Designing an antibody against Aeromicrobium FlbD

A tryptophan on a strand, just after a loop proline, is the most distinctive residue of this site on the Aeromicrobium flagellar protein FlbD. All structures and outcomes here are computed predictions, untested by experiment.

Target, possibly one domain of the protein: MIQLHHSDGRGFWLNPDLVETLSDADPWTRIDLVSDRAMLVTETPDEVAAIIDAYRVDLSRRATAPAEAPAAPQRDAQVIQLRR

Starting antibody Fv: VH: EVQLVESGPALVKPTQTLTLTCSFSGFSLSTGAVGVSWIRQPPGKALEWLALIMLAKGSDYITYSSSLKTRLTISKDTSKSQVVLTMTNMDPVDTATYYCARLSVDDDNASLWFDLWGRGTLVTVSS VL: QPVLTQPPSASGTPGQRVTISCSGSSSSFPAMSVSWYQQVPGTAPKLLIYGNDKRASGVPDRFSGSKSATSASLAISGLQSEDEADYYCAADEFGDGITTVFGGGTKLTVL

Predicted starting complex, target first:
């Protein structure tokens, strides 16, 4: 989900996977959704594109981040390791 | 109560400048959700849009009919709840009823419409 | 500038359904939002339909709107004598700023 703003400045959240095109609709930006619905937002087309790009970079980073479950306990190395 | 009322001269001579005032109440142009347009209608003819003023991104946003833009100036006085239209070099073909109307915006559907109209004022341009 | 074309006249008898078309000539018409206005002679226009198909407050549900890529329609079912008026479509374009265009108007006669 990305946050964009209505003409009165109030924020709302949009699923960026539903965005089909962005175009100038001075004084606003027109967002055409895959559902044939269209919206007007205050962010510029470049700003919306950058927000979508940042969202997708963040998703890719979280999907590839090492978030491994804890390792199974080991029993065999404790004698010499606690030498410590 | 929400309303708009047009005022100005009923008679103007060719080449003179027309000044019309739209006095409105019950809403404000201090937000980006509404605007005011001027629309005219020559006797027995169709509606013709002239100009828009509204607030957008913190400042006045103004647009004009492309065919008339060199003759039109629109402004607002928020403290008086008024919008003023000036049209230069009047000609008999500009004889019309002039309306001001409130423009409403739905961002969620990219939709605009005129939800409230003044009663109109007839301006006759004659020698 | 885009042109909205309406038939200059339409007619029907009480109780019938009448449609009034509004054809857009511009390649931008598919993206435009259409509104419809009723004008009783000697009075100001009154909003009927906005956003292609939404009725304004107080408008009877026998008035309805629709839109395709090339045309918009106003339908009046259960036609009544008080529906005799001029009807205008309008659309907004965002080219070099917001501009509004009106159709030429349709005079509806109730026979």
């Amino acid at each position: 989900m990305i946050q964009l703003h209505h003409s009165d400045g109030r924020g709302f959240w949009l699923n960026p996977d539903l965005v089909e095109t962005l175009s100038d609709a001075d004084p606003w930006t027109r967002i055409d959704l895959v559902s044939d619905r269209a919206m007007l937002v205050t962010e510029t087309p470049d700003e919306v594109a950058a927000i979508i790009d940042a969202y997708r970079v963040d998703l890719s980073r979280r999907a590839t981040a090492p978030a491994e479950a804890p390792a199974a306990p080991q029993r065999d190395a404790q004698v010499i390791q606690l030498r410590r | 109560e929400v309303q708009l009322v047009e005022s100005g001269p009923a008679l103007v001579k060719p080449t003179q400048t027309l000044t019309l005032t739209c006095s409105f109440s019950g809403f404000s142009l201090s937000t980006g959700a509404v605007g005011v347009s001027w629309i005219r209608q020559p006797p027995g003819k169709a509606l013709e849009w002239l100009a828009l003023i509204m607030l957008a991104k913190g400042s006045d946003y103004i647009t004009y009919s492309s065919s008339l833009k060199t003759r039109l100036t629109i402004s607002k006085d928020t403290s008086k709840s008024q919008v003023v239209l000036t049209m230069t070099n009047m000609d008999p073909v500009d004889t019309a009823t002039y309306y001001c109307a409130r423009l409403s915006v739905d961002d969620d559907n990219a939709s605009l419409w005129f939800d409230l109209w003044g009663r109109g004022t007839l301006v006759t341009v004659s020698s | 500038q885009p042109v909205l074309t309406q038939p200059p006249s339409a007619s029907g008898t009480p109780g019938q359904r009448v449609t009034i078309s509004c054809s857009g000539s511009s390649s931008s018409f598919p993206a435009m939002s259409v509104s419809w206005y009723q004008q009783v002679p000697g009075t100001a226009p009154k909003l009927l339909i906005y956003g292609n198909d939404k009725r304004a407050s107080g408008v009877p549900d026998r008035f309805s709107g629709s839109k395709s890529a090339t045309s918009a329609s106003l339908a009046i079912s259960g036609l009544q004598s008080e529906d005799e008026a001029d009807y205008y479509c309008a659309a907004d374009e965002f080219g070099d700023g917001i501009t509004t265009v009106f159709g030429g108007g349709t005079k509806l006669t109730v026979l």

Numbering is sequential along each chain. Antibody residues carry HC (heavy chain) or LC (light chain), and unprefixed residues belong to FlbD.

The first variant changed HC D to Y at position 107, LC A to W at position 31 and LC F to H at position 94. The aspartate, in CDR-H3, had contacted H6, S7 and the L40 backbone, the alanine R30, and the phenylalanine A25, W28 and L40. It outperformed the start in silico, and all three mutations were kept. The tyrosine gave up hydrogen bonds to S7 but added packing against D8, W28 and L40. LC W31 lay against R30, and LC H94 bonded to the backbone of A25 and D26. Any of these could have helped.

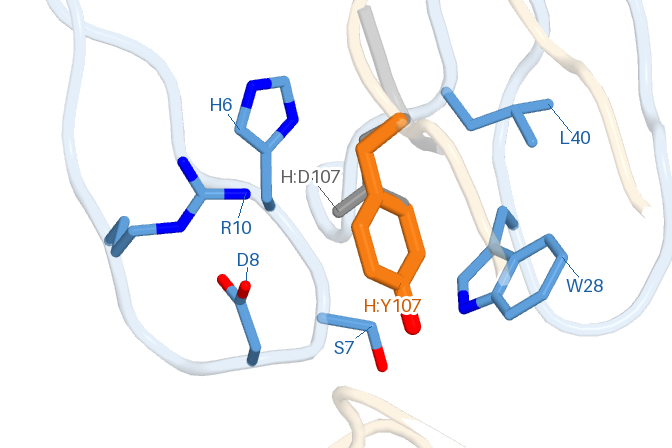
HC D to Y at position 107 near H6, S7, W28 and L40, with the old side chain gray, the new orange and the target blue. The close-ups each come from a single predicted structure, whose polar contacts are dashed; only those that persist from model to model count as bonds in the text.

Next came HC G to N at position 32, M to S at position 54 and Y to L at position 61. The glycine had grazed S7 and D8, the methionine had rested on W28, and the tyrosine had hydrogen-bonded to D26 and covered P27. The predicted loss was large. The D26 bonds and the methionine's packing disappeared, probably because the replacements could not reach.

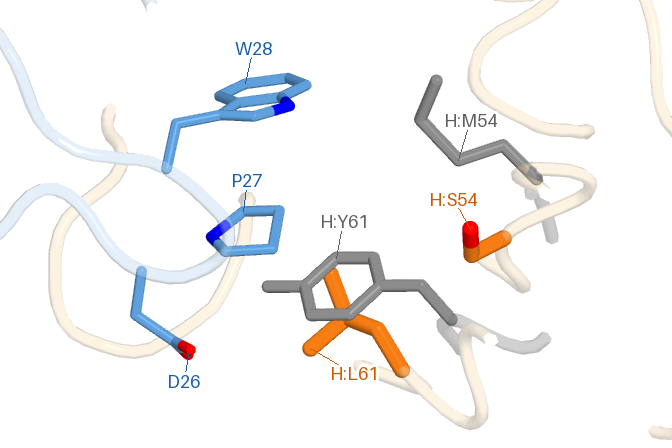
HC Y to L at position 61 and M to S at position 54, near D26, P27 and W28.

HC D to Y at position 108 and A to S at position 110 replaced an aspartate bonded to H6 and R37 and an alanine against A38 and L40. This variant was expected to be a much weaker binder. The serine preserved the alanine's contacts, while the tyrosine met H6 and M39, making the missing R37 salt bridge the likelier cause.

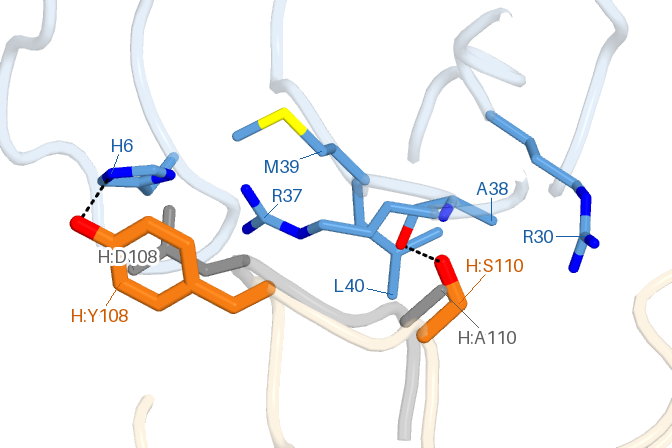
HC D to Y at position 108 and A to S at position 110, near H6, R37 and A38.

Another variant combined HC K to Y at position 57, HC L to W at position 112 and LC W to D at position 31. The lysine had contacted S7, P27 and T42, the leucine had brushed W28 and L40, and the tryptophan had leaned on R30. It underperformed badly in silico. LC D31 formed a salt bridge with R30 but sat near the target's D32, and LC H94 lost its bonds to A25 and D26. Charge repulsion may have contributed.

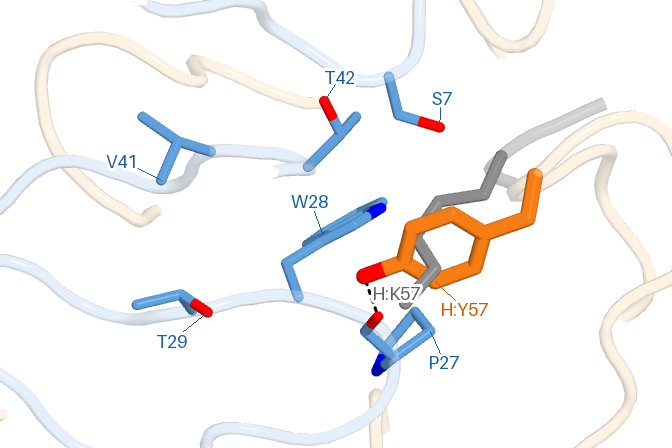
HC K to Y at position 57, near P27, W28 and T42.

HC K to S at position 57 and A to F at position 110 altered that same lysine and the alanine facing A38 and L40. A large predicted loss followed. No reliable pose emerged, so crowding by the phenylalanine is only a guess.

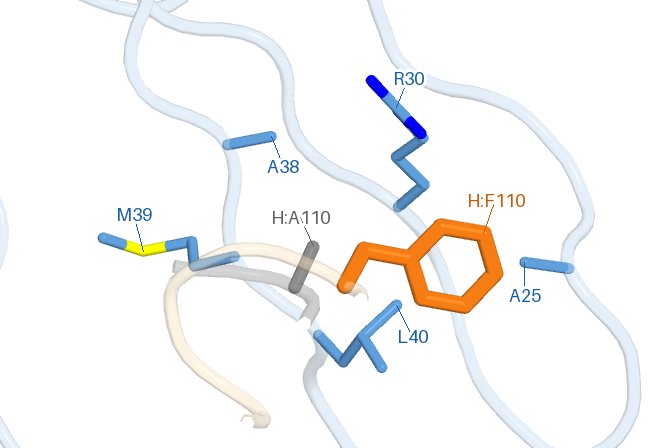
HC A to F at position 110, near A38, M39 and L40.

With HC D to N at position 108 and A to V at position 110, the partners of R37 and A38 changed again. Predicted binding was much weaker. Both the R37 salt bridge and the alanine's backbone bond to A38 vanished. Asparagine lacks the charge, and branched valine may have held the backbones apart.

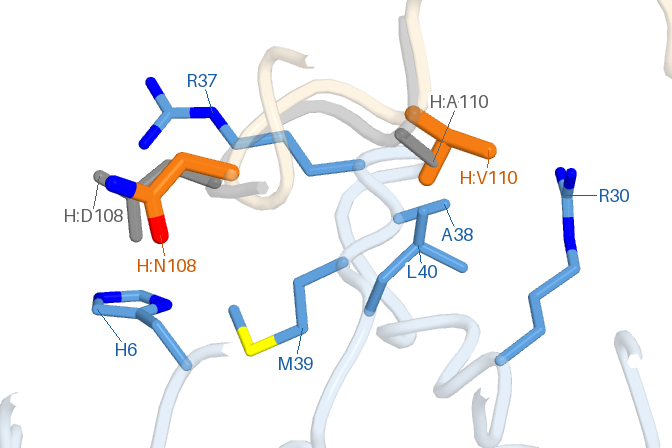
HC A to V at position 110 and D to N at position 108, near R37, A38 and L40.

HC Y to R at position 61 and D to P at position 108 replaced residues bonded to D26 and R37, respectively. The variant fell far behind in silico and could not be placed confidently. Proline lacks both a charge and a backbone NH, which may have mattered.

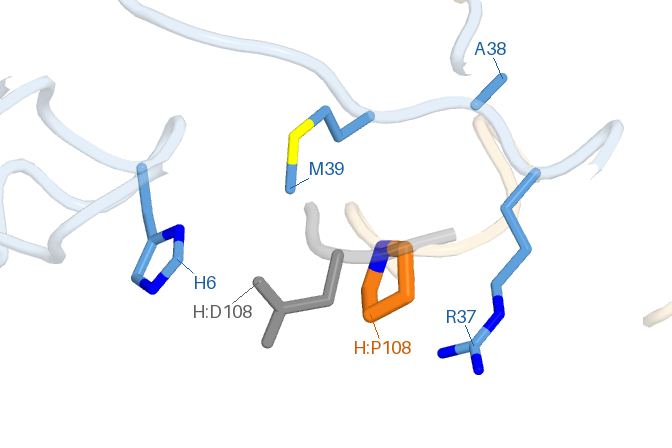
HC D to P at position 108, near H6 and R37.

Then came HC Y to I at position 61, HC Y to K at position 107 and LC G to S at position 97. The first tyrosine had covered D26 and P27, the second had spanned H6, S7, D8, W28 and L40, and the glycine had skimmed D26. The computed loss was large. The pose was uncertain, though removing both aromatic rings is a plausible cause.

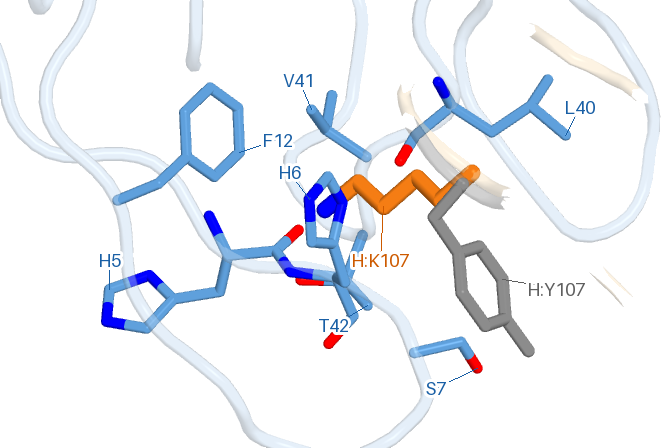
HC Y to K at position 107, overlaid on the earlier pose near H6, S7 and L40.

The next mutations were HC T to K at position 31, HC N to W at position 109 and LC I to V at position 98. The threonine had grazed S7 and D8, the asparagine had paired backbones with A38, and the isoleucine had touched P27 and W28. This variant underperformed in silico. The A38 pairing survived, but the valine missed P27 and LC H94 lost its bonds to A25 and D26, suggesting a loosened CDR-L3.

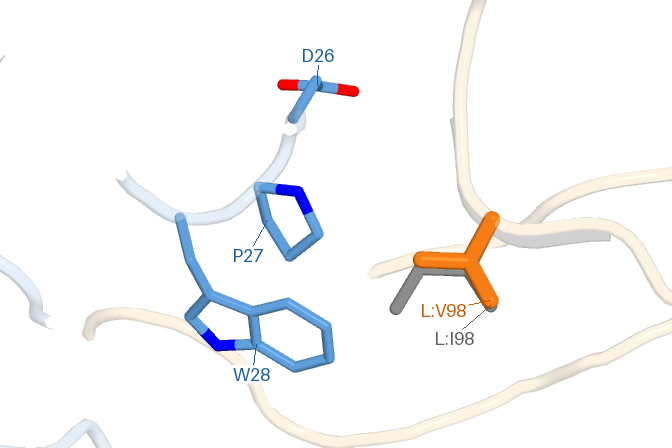
LC I to V at position 98, near P27 and W28.

LC W to N at position 31 and I to L at position 98 exchanged the ring beside R30 and the side chain over P27 and W28. The result was a predicted gain, and this became the best design so far. The leucine held both contacts, while the asparagine added a side-chain hydrogen bond to R30. That bond may explain the gain, although neither mutation was tried alone.

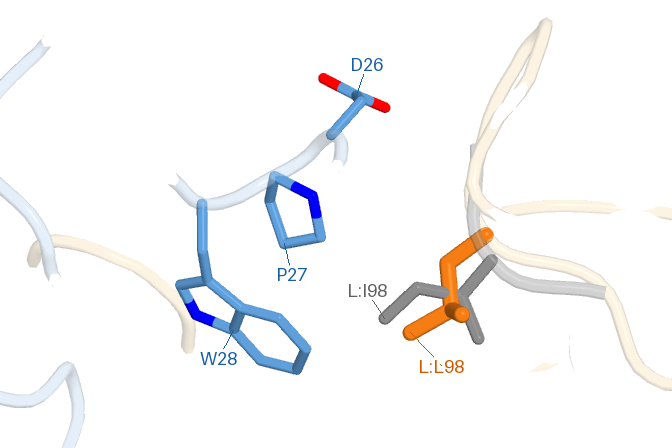
LC I to L at position 98, near P27 and W28.

HC Y to D at position 107, LC N to A at position 31 and LC H to F at position 94 restored starting residues. The tyrosine had stretched from H6 to W28, the asparagine had bonded to R30, and the histidine to A25 and D26. A weaker binder was predicted. Packing at HC position 107 shrank and those light-chain side-chain bonds disappeared, probably sharing the blame.

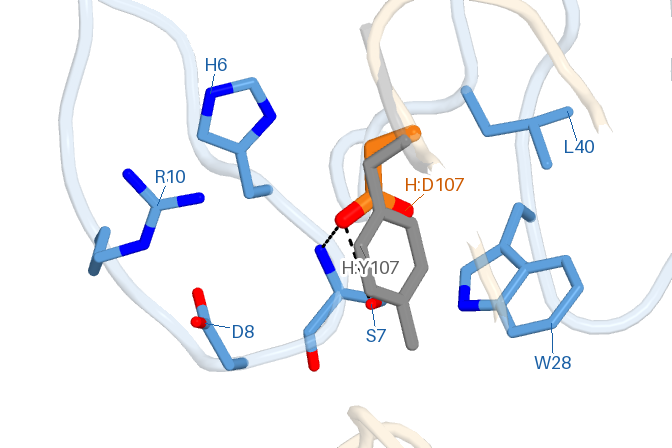
HC Y to D at position 107, near H6, S7 and W28.

HC A to L at position 56, HC Y to V at position 61 and LC N to K at position 31 changed partners of P27, D26 and R30, respectively. The variant heavily underperformed the best design so far in silico. The leucine additionally reached S7 and T42, which apparently could not offset lost hydrogen bonds to S7, D26, P27 and R30.

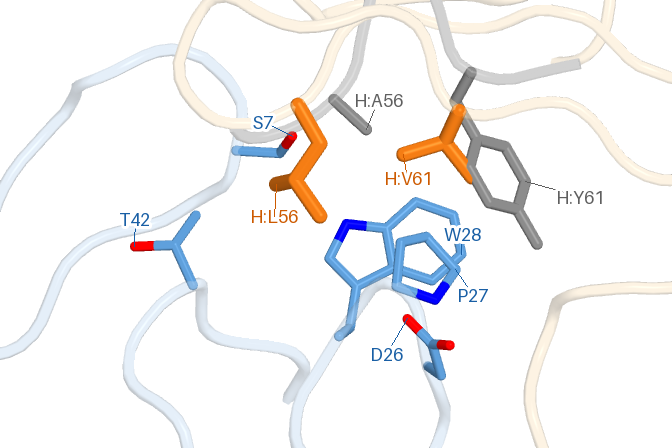
HC A to L at position 56 and Y to V at position 61, near D26, P27 and T42.

HC Y to E at position 61 and LC G to K at position 97 replaced the tyrosine bonded to D26 and the glycine brushing it. This gave a predicted loss. The lysine reached A25, W28 and L40 and paired backbones with D26, but lay near R30. Like charges, along with the bonds lost from HC Y61 and LC H94, probably outweighed those additions.

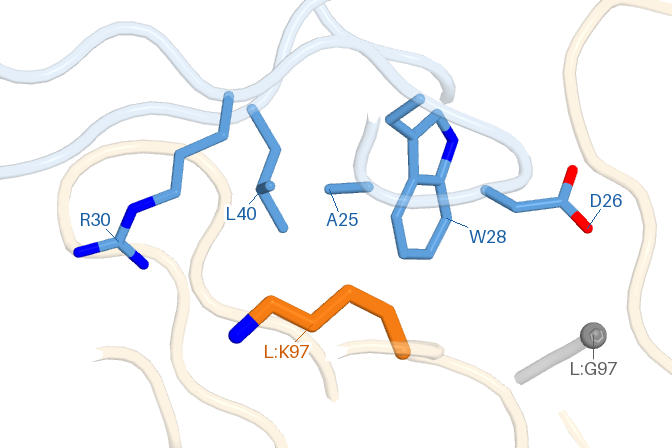
LC G to K at position 97 near D26, W28 and R30, with the old binder overlaid on the new pose.

Another combination was HC G to S at position 32, HC Y to I at position 107 and LC H to F at position 94. The glycine had skirted S7 and D8, while both rings had touched W28. It was expected to bind far more weakly. The isoleucine reached only H6 and D8, losing the L40 backbone bond, and the phenylalanine could not bond to A25 or D26. Both changes likely hurt.

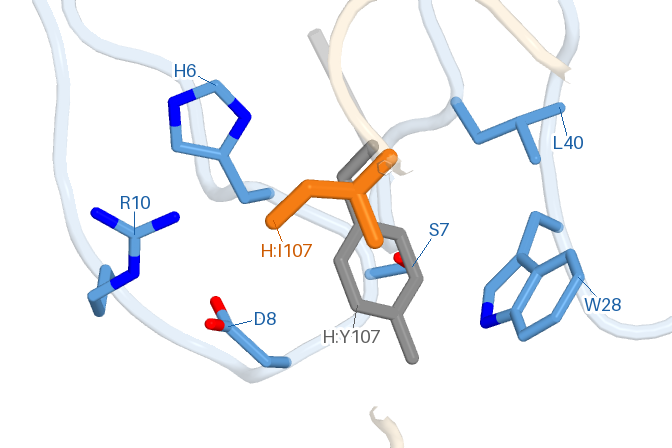
HC Y to I at position 107, near H6, D8 and L40.

HC Y to P at position 61, HC L to D at position 112 and LC H to K at position 94 replaced the tyrosine on D26 and two neighbours of W28. The modelled loss was large. No dependable pose was available to explain it, though charges may suit the surroundings of W28 poorly.

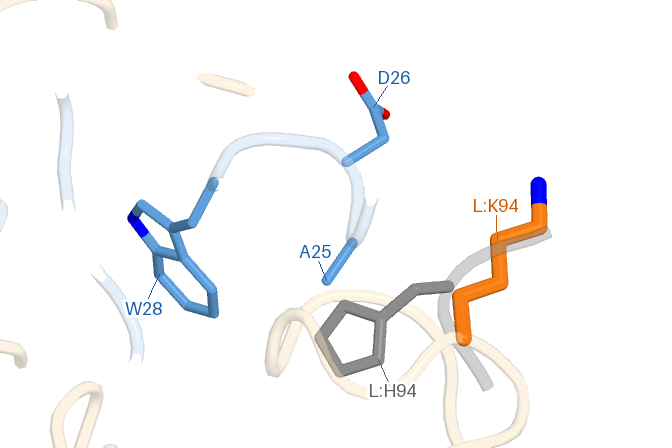
LC H to K at position 94, overlaid on the earlier pose near A25, D26 and W28.

HC T to A at position 31 and Y to D at position 107 changed a marginal neighbour of S7 and D8 and the tyrosine spanning H6 to W28. The variant underperformed in silico. The aspartate regained hydrogen bonds to S7 but lost packing against D8, W28 and L40, suggesting that coverage mattered more.

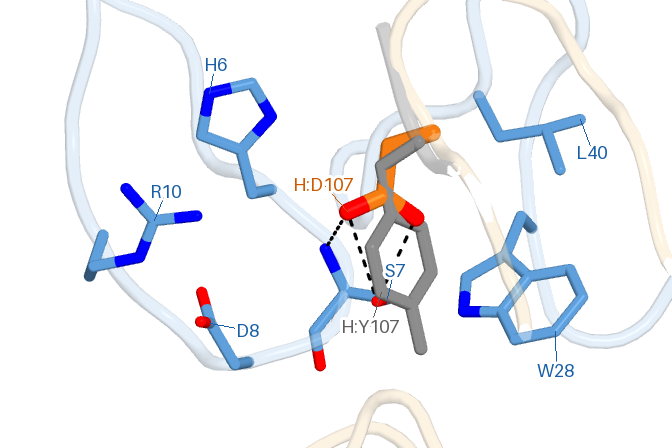
HC Y to D at position 107, near S7, D8, W28 and L40.

The best design overall carried HC Y107 with LC N31, LC H94 and LC L98. It had a confidently modelled interface and was expected to be a stronger binder than the start.

Its sequence: VH: EVQLVESGPALVKPTQTLTLTCSFSGFSLSTGAVGVSWIRQPPGKALEWLALIMLAKGSDYITYSSSLKTRLTISKDTSKSQVVLTMTNMDPVDTATYYCARLSVDYDNASLWFDLWGRGTLVTVSS VL: QPVLTQPPSASGTPGQRVTISCSGSSSSFPNMSVSWYQQVPGTAPKLLIYGNDKRASGVPDRFSGSKSATSASLAISGLQSEDEADYYCAADEHGDGLTTVFGGGTKLTVL

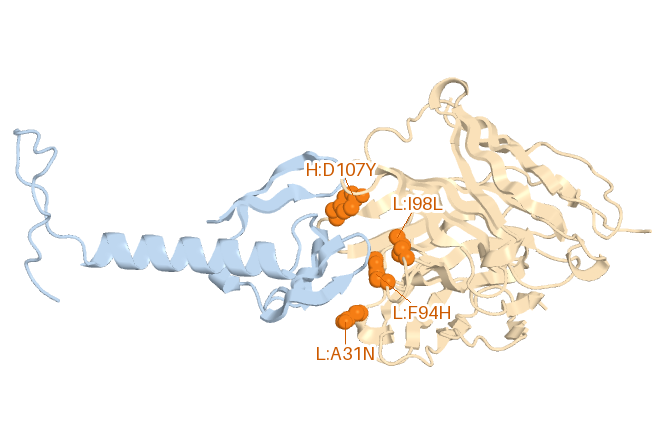
The whole complex, with FlbD pale blue, the antibody pale orange and side chains that differ from the start as orange spheres.

Because mutations always came in groups, the lessons for single positions are inferences. The predictions favor uncharged packing around P27 and W28, supplied by HC M54, HC V105, HC L112 and LC L98, with a broad aromatic at HC position 107. Along the strand from R37 to L40, they favor backbone pairing, an acid at HC position 108 and a small residue at HC position 110. They also favor neutral hydrogen-bonding side chains: HC Y61 for D26, LC H94 for the backbone of A25 and D26, and LC N31 for R30. They argue against replacing either tyrosine, removing the R37 salt bridge, or placing like charges beside the target's R30 or D32.